A protein surface that mixes greasy helices with charged loops poses a double problem. A binder has to cover hydrophobic side chains while replacing the water it strips from the polar groups next door. Our target, an EF-hand domain-containing protein from Endopterygota, offers such a surface, and the starting design is an 80-residue helical minibinder. Every structure and every effect on binding here is a computer prediction, not a measurement.

The target: MAYSWDNRVSFIVRFLYDIDNNGVLEQHDFECMALKMTLIEGKGDFNCNRYQENLHIMLSLWEEIAELADFNKDGVVTVEEFKAAVQKSCLGRTYRDFPQSMKMFIDSHFKLVDINDDGVIAADEFRYNCVTRIPVDSIDVLNESYQNLLTDDDRKRGGLTLSRYQELYAQFLGNPDENCAAVHLFGPLHEMC

The starting binder: GEDEDEEQDEIIISFLFSLLAKKSKDEKQKELFQDYAKNKSIDIDEAVELAIEFLQENFEDSEDQDFFIFKRALKILINR

A model of the two together, with the target as the first chain:
């Protein structure tokens, strides 16, 4: 089922962290993600201080994942090991109770998606982040995904605040209900394996 | 300093070849690019030359974020 908890976690590995698409996570994936985040927020310009801050965030996240998931200590985390770590750290929990490194990453990721830095992820920012990061079949499907995320308060405001994004991200990783609104946080999913 | 630049260049090279491996349609080429990304097995001049060649061949969608970020990362090395 494309929105099952198992598939959601597999999606995170493939589309957010596994930069070279080799099916496992390693420290270099997180170093590359720090560079990617730095270049996105700098609109193509490299800022060394921002890179060091993003590197700290990403390496802190890697260290926590590896501590929980790299059982054989070979510096490589498989998808199944990653799922086990997410289950232990996130399943059934709210954002407040997530590991600190995950909170730092989630907050940093919100800033990247909020392109105009107005504190709200609007529909156009959501669609832009979907079409530039993952293959999607149509814009109509993206619009449906976005509408499925929103509460009435979100619609009145015009999008997702940081606190709403934190809540939805935490539910994406931690809510086993495949029908919860949060399953749409990264647009339409397809079966990973 | 110069040591910090060298470390950054290694990360940039790793990133470039991770993206090239992701985009590669040829399995032997993908394995070579994965090796360059992980093992520091290519120097900066060779990395730039190969990245320019592969850029011409393999990025088809101008709205692909990987394409944009690849070009910007490559520009950093060219300007070294």
């Amino acid at each position: 089922m494309a929105y099952s908890w198992d598939n959601r976690v597999s999606f995170i590995v493939r589309f957010l962290y596994d930069i070279d698409n080799n099916g496992v996570l390693e420290q270099h994936d997180f170093e590359c993600m720090a560079l990617k985040m730095t270049l996105i927020e700098g609109k193509g310009d490299f800022n060394c201080n921002r890179y060091q801050e993003n590197l700290h965030i990403m390496l802190s996240l890697w260290e926590e994942i590896a501590e929980l998931a790299d059982f054989n200590k070979d510096g490589v985390v498989t998808v199944e090991e990653f799922k086990a770590a997410v289950q232990k750290s996130c399943l059934g929990r709210t954002y407040r109770d997530f590991p600190q490194s995950m909170k730092m990453f989630i907050d940093s990721h919100f800033k990247l998606v909020d392109i105009n830095d107005d504190g709200v992820i609007a529909a156009d920012e959501f669609r832009y982040n979907c079409v530039t990061r993952i293959p999607v079949d149509s814009i109509d499907v993206l619009n449906e995904s976005y509408q499925n995320l929103l509460t009435d308060d979100d619609r009145k405001r015009g999008g997702l605040t940081l606190s709403r994004y934190q809540e939805l991200y935490a539910q994406f990783l931690g809510n086993p209900d495949e029908n919860c609104a949060a399953v749409h946080l990264f647009g339409p999913l397809h079966e990973m394996c | 300093g110069e040591d910090e630049d060298e470390e950054q260049d290694e990360i940039i090279i790793s990133f470039l070849f991770s993206l090239l491996a992701k985009k590669s349609k040829d399995e032997k080429q993908k394995e070579l690019f994965q090796d360059y990304a992980k093992n520091k097995s290519i120097d900066i001049d060779e990395a730039v030359e190969l990245a320019i060649e592969f850029l011409q061949e393999n990025f088809e969608d101008s709205e692909d974020q990987d394409f944009f970020i690849f070009k910007r990362a490559l520009k950093i090395l060219i300007n070294r």

Mutations are always in the binder, and each mutant is built from and compared with the incumbent, the best design so far.

Do F to E at position 15, S to G at position 18 and Q to F at position 34 hurt or help binding? They are predicted to hurt, and the complex has no reliable structure. In the starting design, F15 on the first helix nestles against the target's I19, C32, L35 and K36, and S18 hydrogen-bonds to its H28, while Q34 only grazes the target. Putting a charge in that greasy patch and removing a hydroxyl could both be costly.

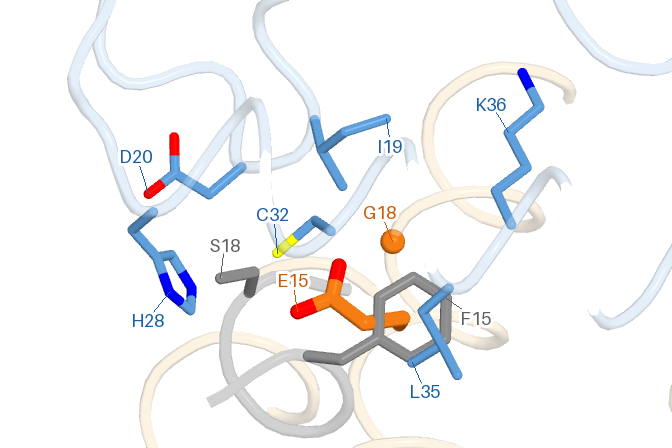
F to E at position 15 and S to G at position 18 near the target's I19, H28, C32 and L35, with old side chains gray, new ones orange and target residues blue. The close-ups each come from a single predicted structure, whose polar contacts are dashed; the text follows the consensus of the predictions, so the two can differ.

Could E to R at position 63 and R to Y at position 72 give a tighter hold? No, the predicted hold is looser, with no clear binding position. E63, in a loop, hardly meets the target, but R72 on the fourth helix rests on the target's G44 and forms a salt bridge with its D45. Tyrosine cannot supply that charge, which may explain the loss.

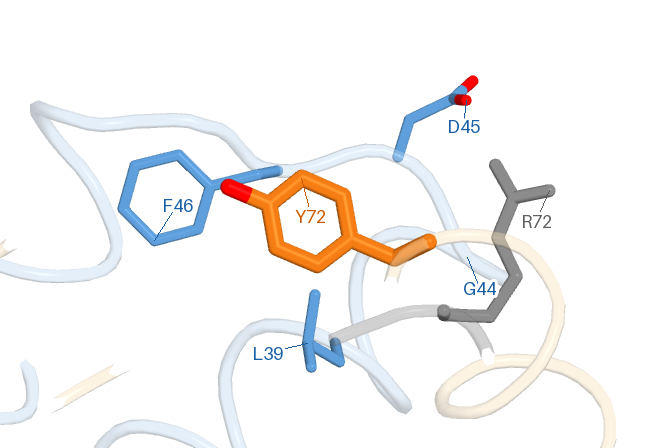
R to Y at position 72, with the target's G44, D45 and F46.

Weaker or stronger: the binder with K to R at position 22 and Q to R at position 34? Stronger, by prediction. K22 simply leans on the target's D20, whereas R22 hydrogen-bonds to the backbone of the target's R14 and D18. From the second helix, R34 bonds to the backbone of D20 and N21 and forms a salt bridge with D20. Arginine's several hydrogen-bond donors seem well suited to this acidic loop. Both mutations enter the incumbent.

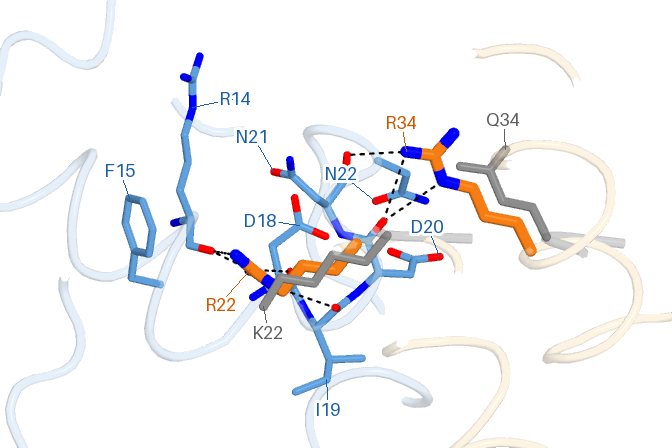
K to R at position 22 and Q to R at position 34, with the target's R14, D18, D20 and N21.

Do R to E at position 34 and F to I at position 68 disrupt the association? Yes, the modelled association weakens. E34 gives up the arginine's bonds and sets a negative charge near the target's D20, although the binder's K30 picks up a backbone bond there. Position 68 only brushes the target's Y128 either way, so position 34 is the likelier cause.

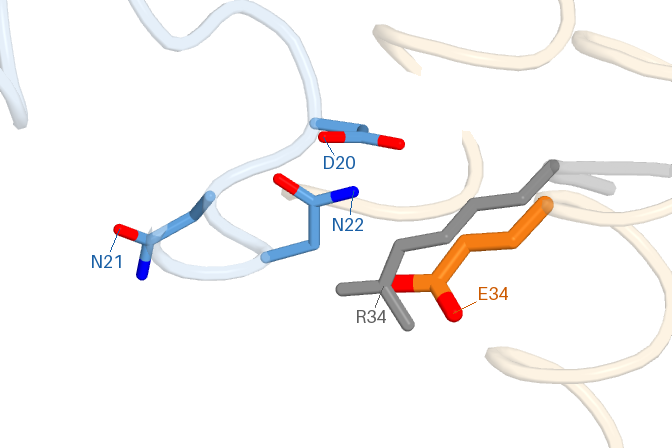
R to E at position 34, with the target's D20, N21 and N22.

Is binding hurt or helped by F to K at position 15, S to R at position 18 and K to H at position 38? It is predicted to suffer badly, and no dependable complex emerges. The mutant swaps a well-packed ring for a charge, replaces the serine bonded to the target's H28, and removes the lysine that pairs with its D20 and E26. Any of these could matter.

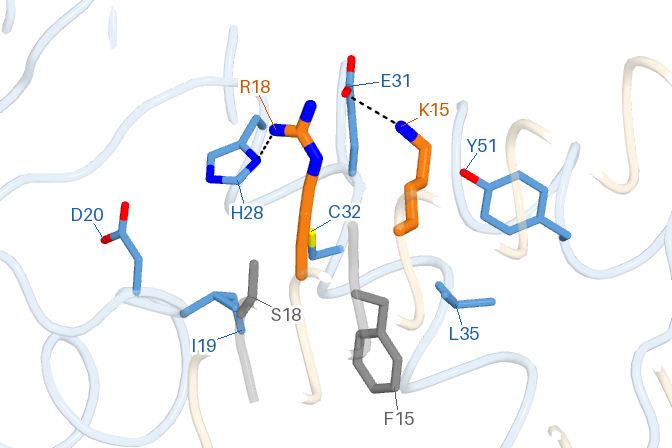
F to K at position 15 and S to R at position 18, with the target's I19, H28, C32 and L35.

Might I to E at position 12 and R to M at position 22 tighten the grip? No, the computed grip is far looser and the binder's placement uncertain. Methionine cannot make R22's side-chain hydrogen bonds to the target's loop. I12 makes little contact, but glutamate there may also be unwelcome so near the target's L35.

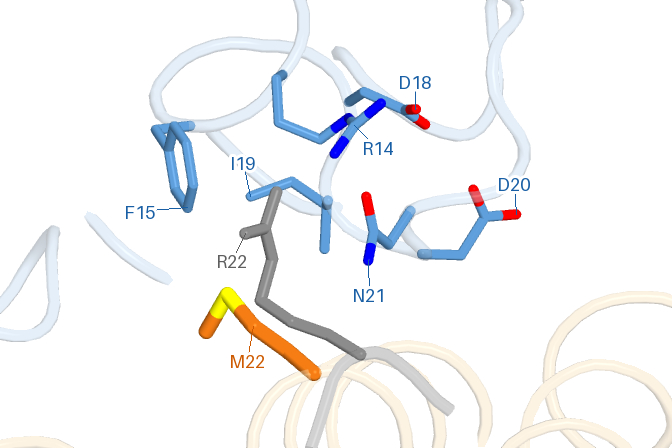
R to M at position 22, with the target's R14, D18, I19 and D20.

Is the binder weaker or stronger with S to E at position 14, R to M at position 22 and R to H at position 72? Much weaker in the prediction, again without a trustworthy structure. S14 only skims the target's H28, while R72 lies against its G44. Losing R22's backbone bonds is a suspect shared with the previous mutant, though it is not isolated.

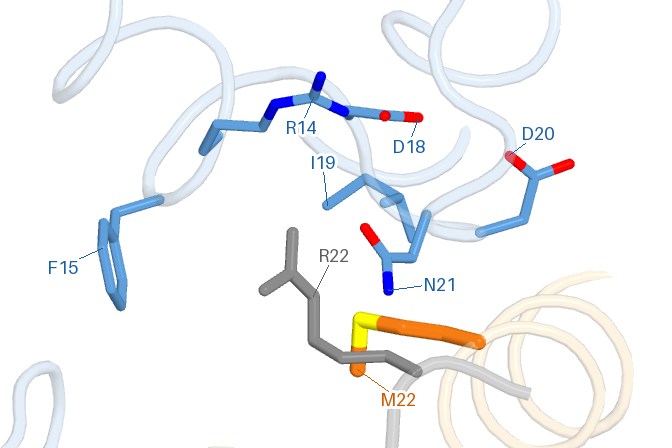
R to M at position 22, with the target's R14, D18 and N21.

Do A to Q at position 21 and K to E at position 38 unsettle the complex? Yes, severely, according to the prediction, which finds no convincing arrangement. A21 is marginal to the interface, but K38 forms salt bridges with the target's D20 and E26. Reversing its charge probably turns attraction into repulsion.

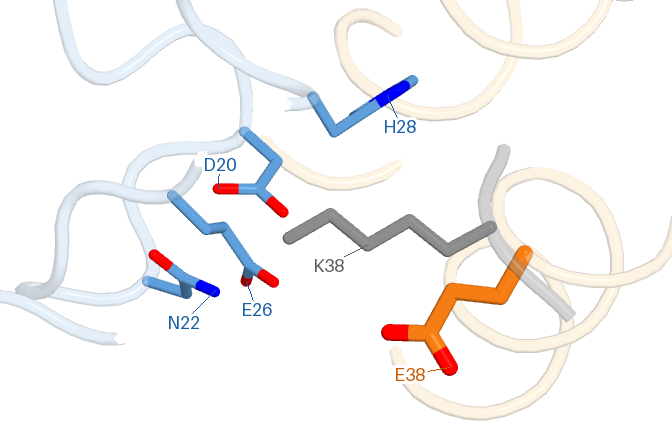
K to E at position 38, with the target's D20, E26 and H28.

Do I to M at position 11 and I to V at position 69 hurt or help? They are predicted to help. Flexible methionine trades contacts with the target's L35 and Y51 for its E31 and C32. On the fourth helix, the smaller valine keeps the target's L39 and I40 and adds K36, while the binder's I76 regains a contact with the target's F46 that the starting design had. The hydrophobic surfaces may simply fit better, and both mutations are kept.

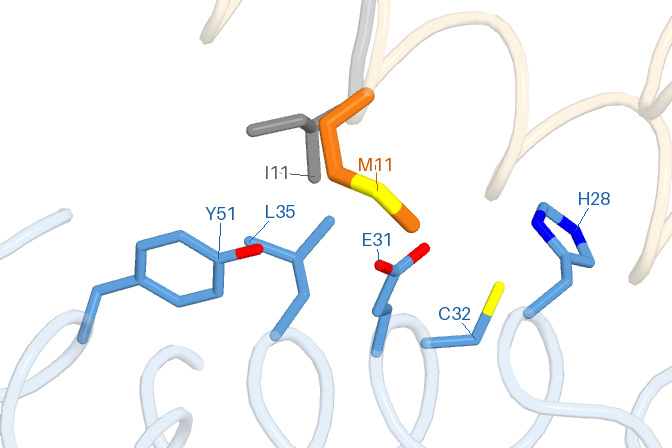
I to M at position 11, with the target's E31, C32, L35 and Y51.

Could D to E at position 66 and V to A at position 69 firm up the hold? No, it is expected to loosen. E66 preserves the salt bridge to the target's K36, but A69 scarcely reaches the target's L39 and I40. Isoleucine and valine both cover that patch, so alanine looks too small.

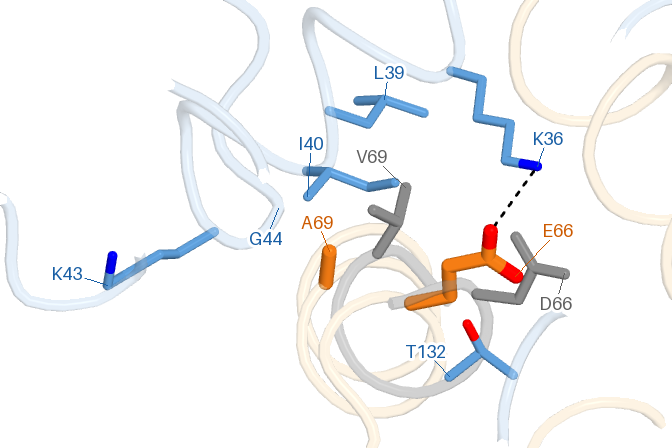
V to A at position 69 and D to E at position 66, the old binder overlaid on the new pose, with the target's K36, L39 and I40.

Weaker or stronger with A to N at position 21 and R to A at position 34? Far weaker, as modelled. Position 21 stays peripheral, while A34 loses all of the arginine's contacts with the target's D20, N21 and N22. The binder's K38 also lets go of the target's E26, suggesting that R34 helps steady this whole edge.

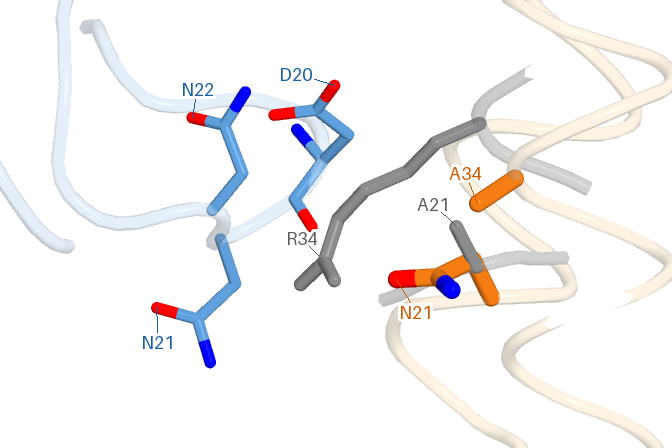
R to A at position 34 and A to N at position 21, with the target's D20, N21 and N22.

Do F to D at position 15 and R to M at position 22 disrupt the association? Yes, the predicted damage is heavy, leaving no well-defined complex. The ring against the target's C32 and L35 and the hydrogen bonds to its loop are removed together, so their costs cannot be separated.

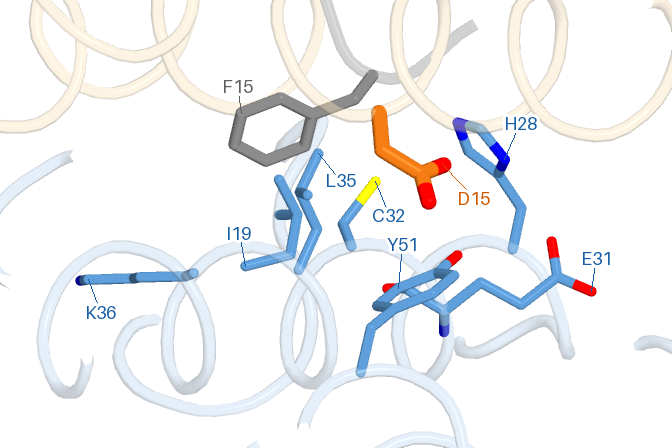
F to D at position 15, with the target's I19, C32, L35 and K36.

Do F to L at position 15, D to A at position 64 and Q to E at position 65 hurt or help? They hurt predicted binding. Leucine retains the target's C32, L35 and K36 but misses its I19, and position 64 remains marginal. E65 keeps glutamine's contacts with the target's I40 and T132 and adds salt bridges to its K36 and R133. Those gains apparently do not offset the smaller side chain at 15 and losses elsewhere, including R34's salt bridge.

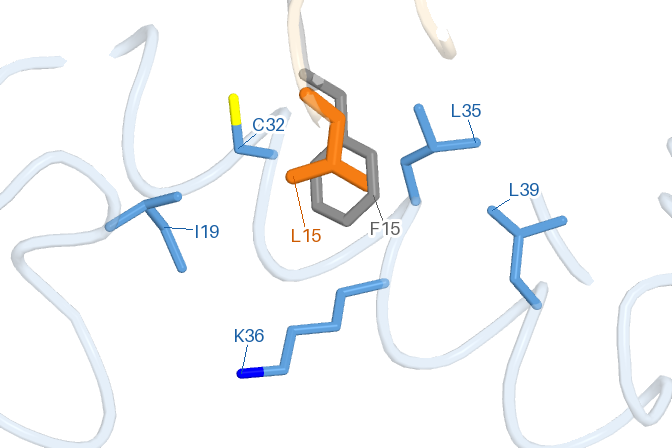
F to L at position 15, with the target's I19, C32, L35 and K36.

Could E to K at position 31, D to A at position 64 and Q to E at position 65 give a tighter hold? No, the computed hold is far looser, and the binder has no settled position. The previous mutant stays docked with the same mutations at 64 and 65, which casts suspicion on K31. Yet the binder's E31 has no consistent contact with the target, so the contacts leave this unexplained.

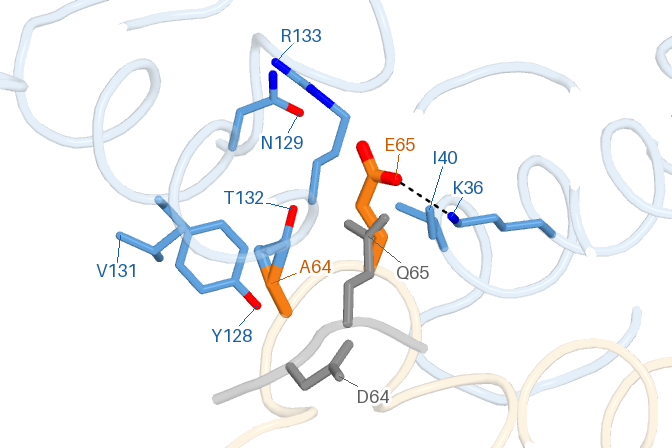
Q to E at position 65 and D to A at position 64, with the target's K36, I40, T132 and R133.

Weaker or stronger: Q to Y at position 8 with F to E at position 15? Much weaker, by prediction, with no credible complex. Q8 lies against the target's F46, and tyrosine's effect there is unknown. The likelier trouble is at 15, where every mutant carrying a charge has lost its defined place on the target.

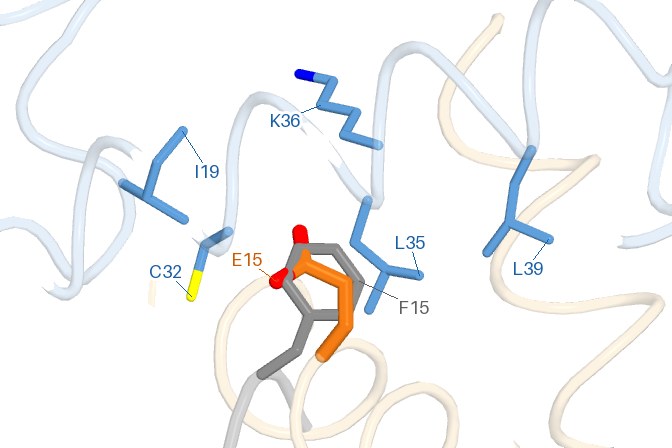
F to E at position 15, with the target's C32, L35, K36 and L39.

Do I to F at position 12, F to I at position 70 and I to L at position 76 disrupt the association? No, it is predicted to be greatly strengthened. Where I12 only grazes the target's L35, F12 presses against both L35 and F46, and the binder's M11 shifts onto L35, F46 and Y51. Position 70 has no regular target contact before or after, and L76 touches F46 less than isoleucine does. The enlarged hydrophobic cluster is the plausible source of the gain, though no mutant tests F12 alone. All three mutations are carried forward.

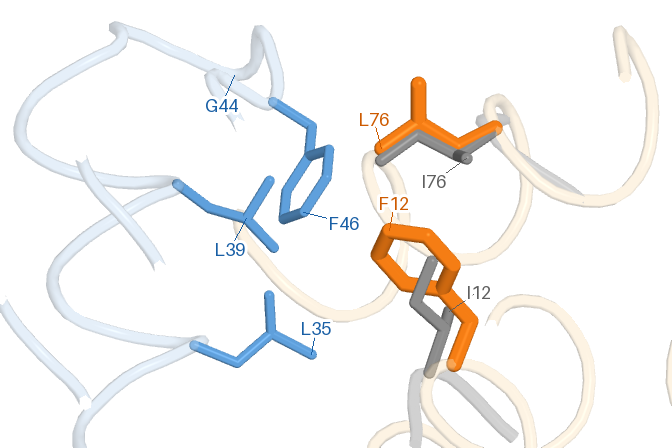
I to L at position 76 and I to F at position 12, with the target's L35, L39 and F46.

That mutant is the best overall, with a confidently modelled interface and far better predicted binding than the start. It has gained M11, F12, R22, R34, V69, I70 and L76.

Its sequence: GEDEDEEQDEMFISFLFSLLARKSKDEKQKELFRDYAKNKSIDIDEAVELAIEFLQENFEDSEDQDFFVIKRALKLLINR

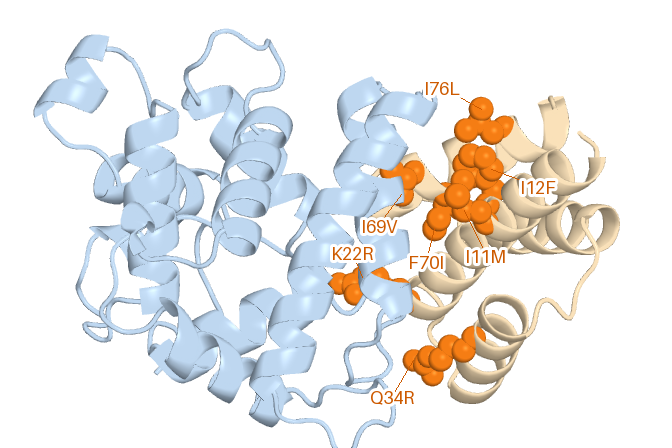
The final complex, target in pale blue and binder in pale orange, with side chains that differ from the start as orange spheres.

For this target, the predictions favor a hydrophobic center with charged edges. The binder's M11, F12 and F15 supply large nonpolar side chains to the target's C32, L35, L39, F46 and Y51, and a medium branched residue such as V69 covers its L39 and I40. The target's acidic loop favors long, positive hydrogen-bond donors, with R22 and R34 reaching its backbone and K38 pairing with its E26. The binder's S18, D66 and R72 add polar links to the target's H28, K36 and D45, respectively. Although always tested alongside other mutations, the changes to avoid appear to be a charge at 15, an acid at 34 or 38, alanine at 34 or 69, and the loss of arginine at 22 or 72.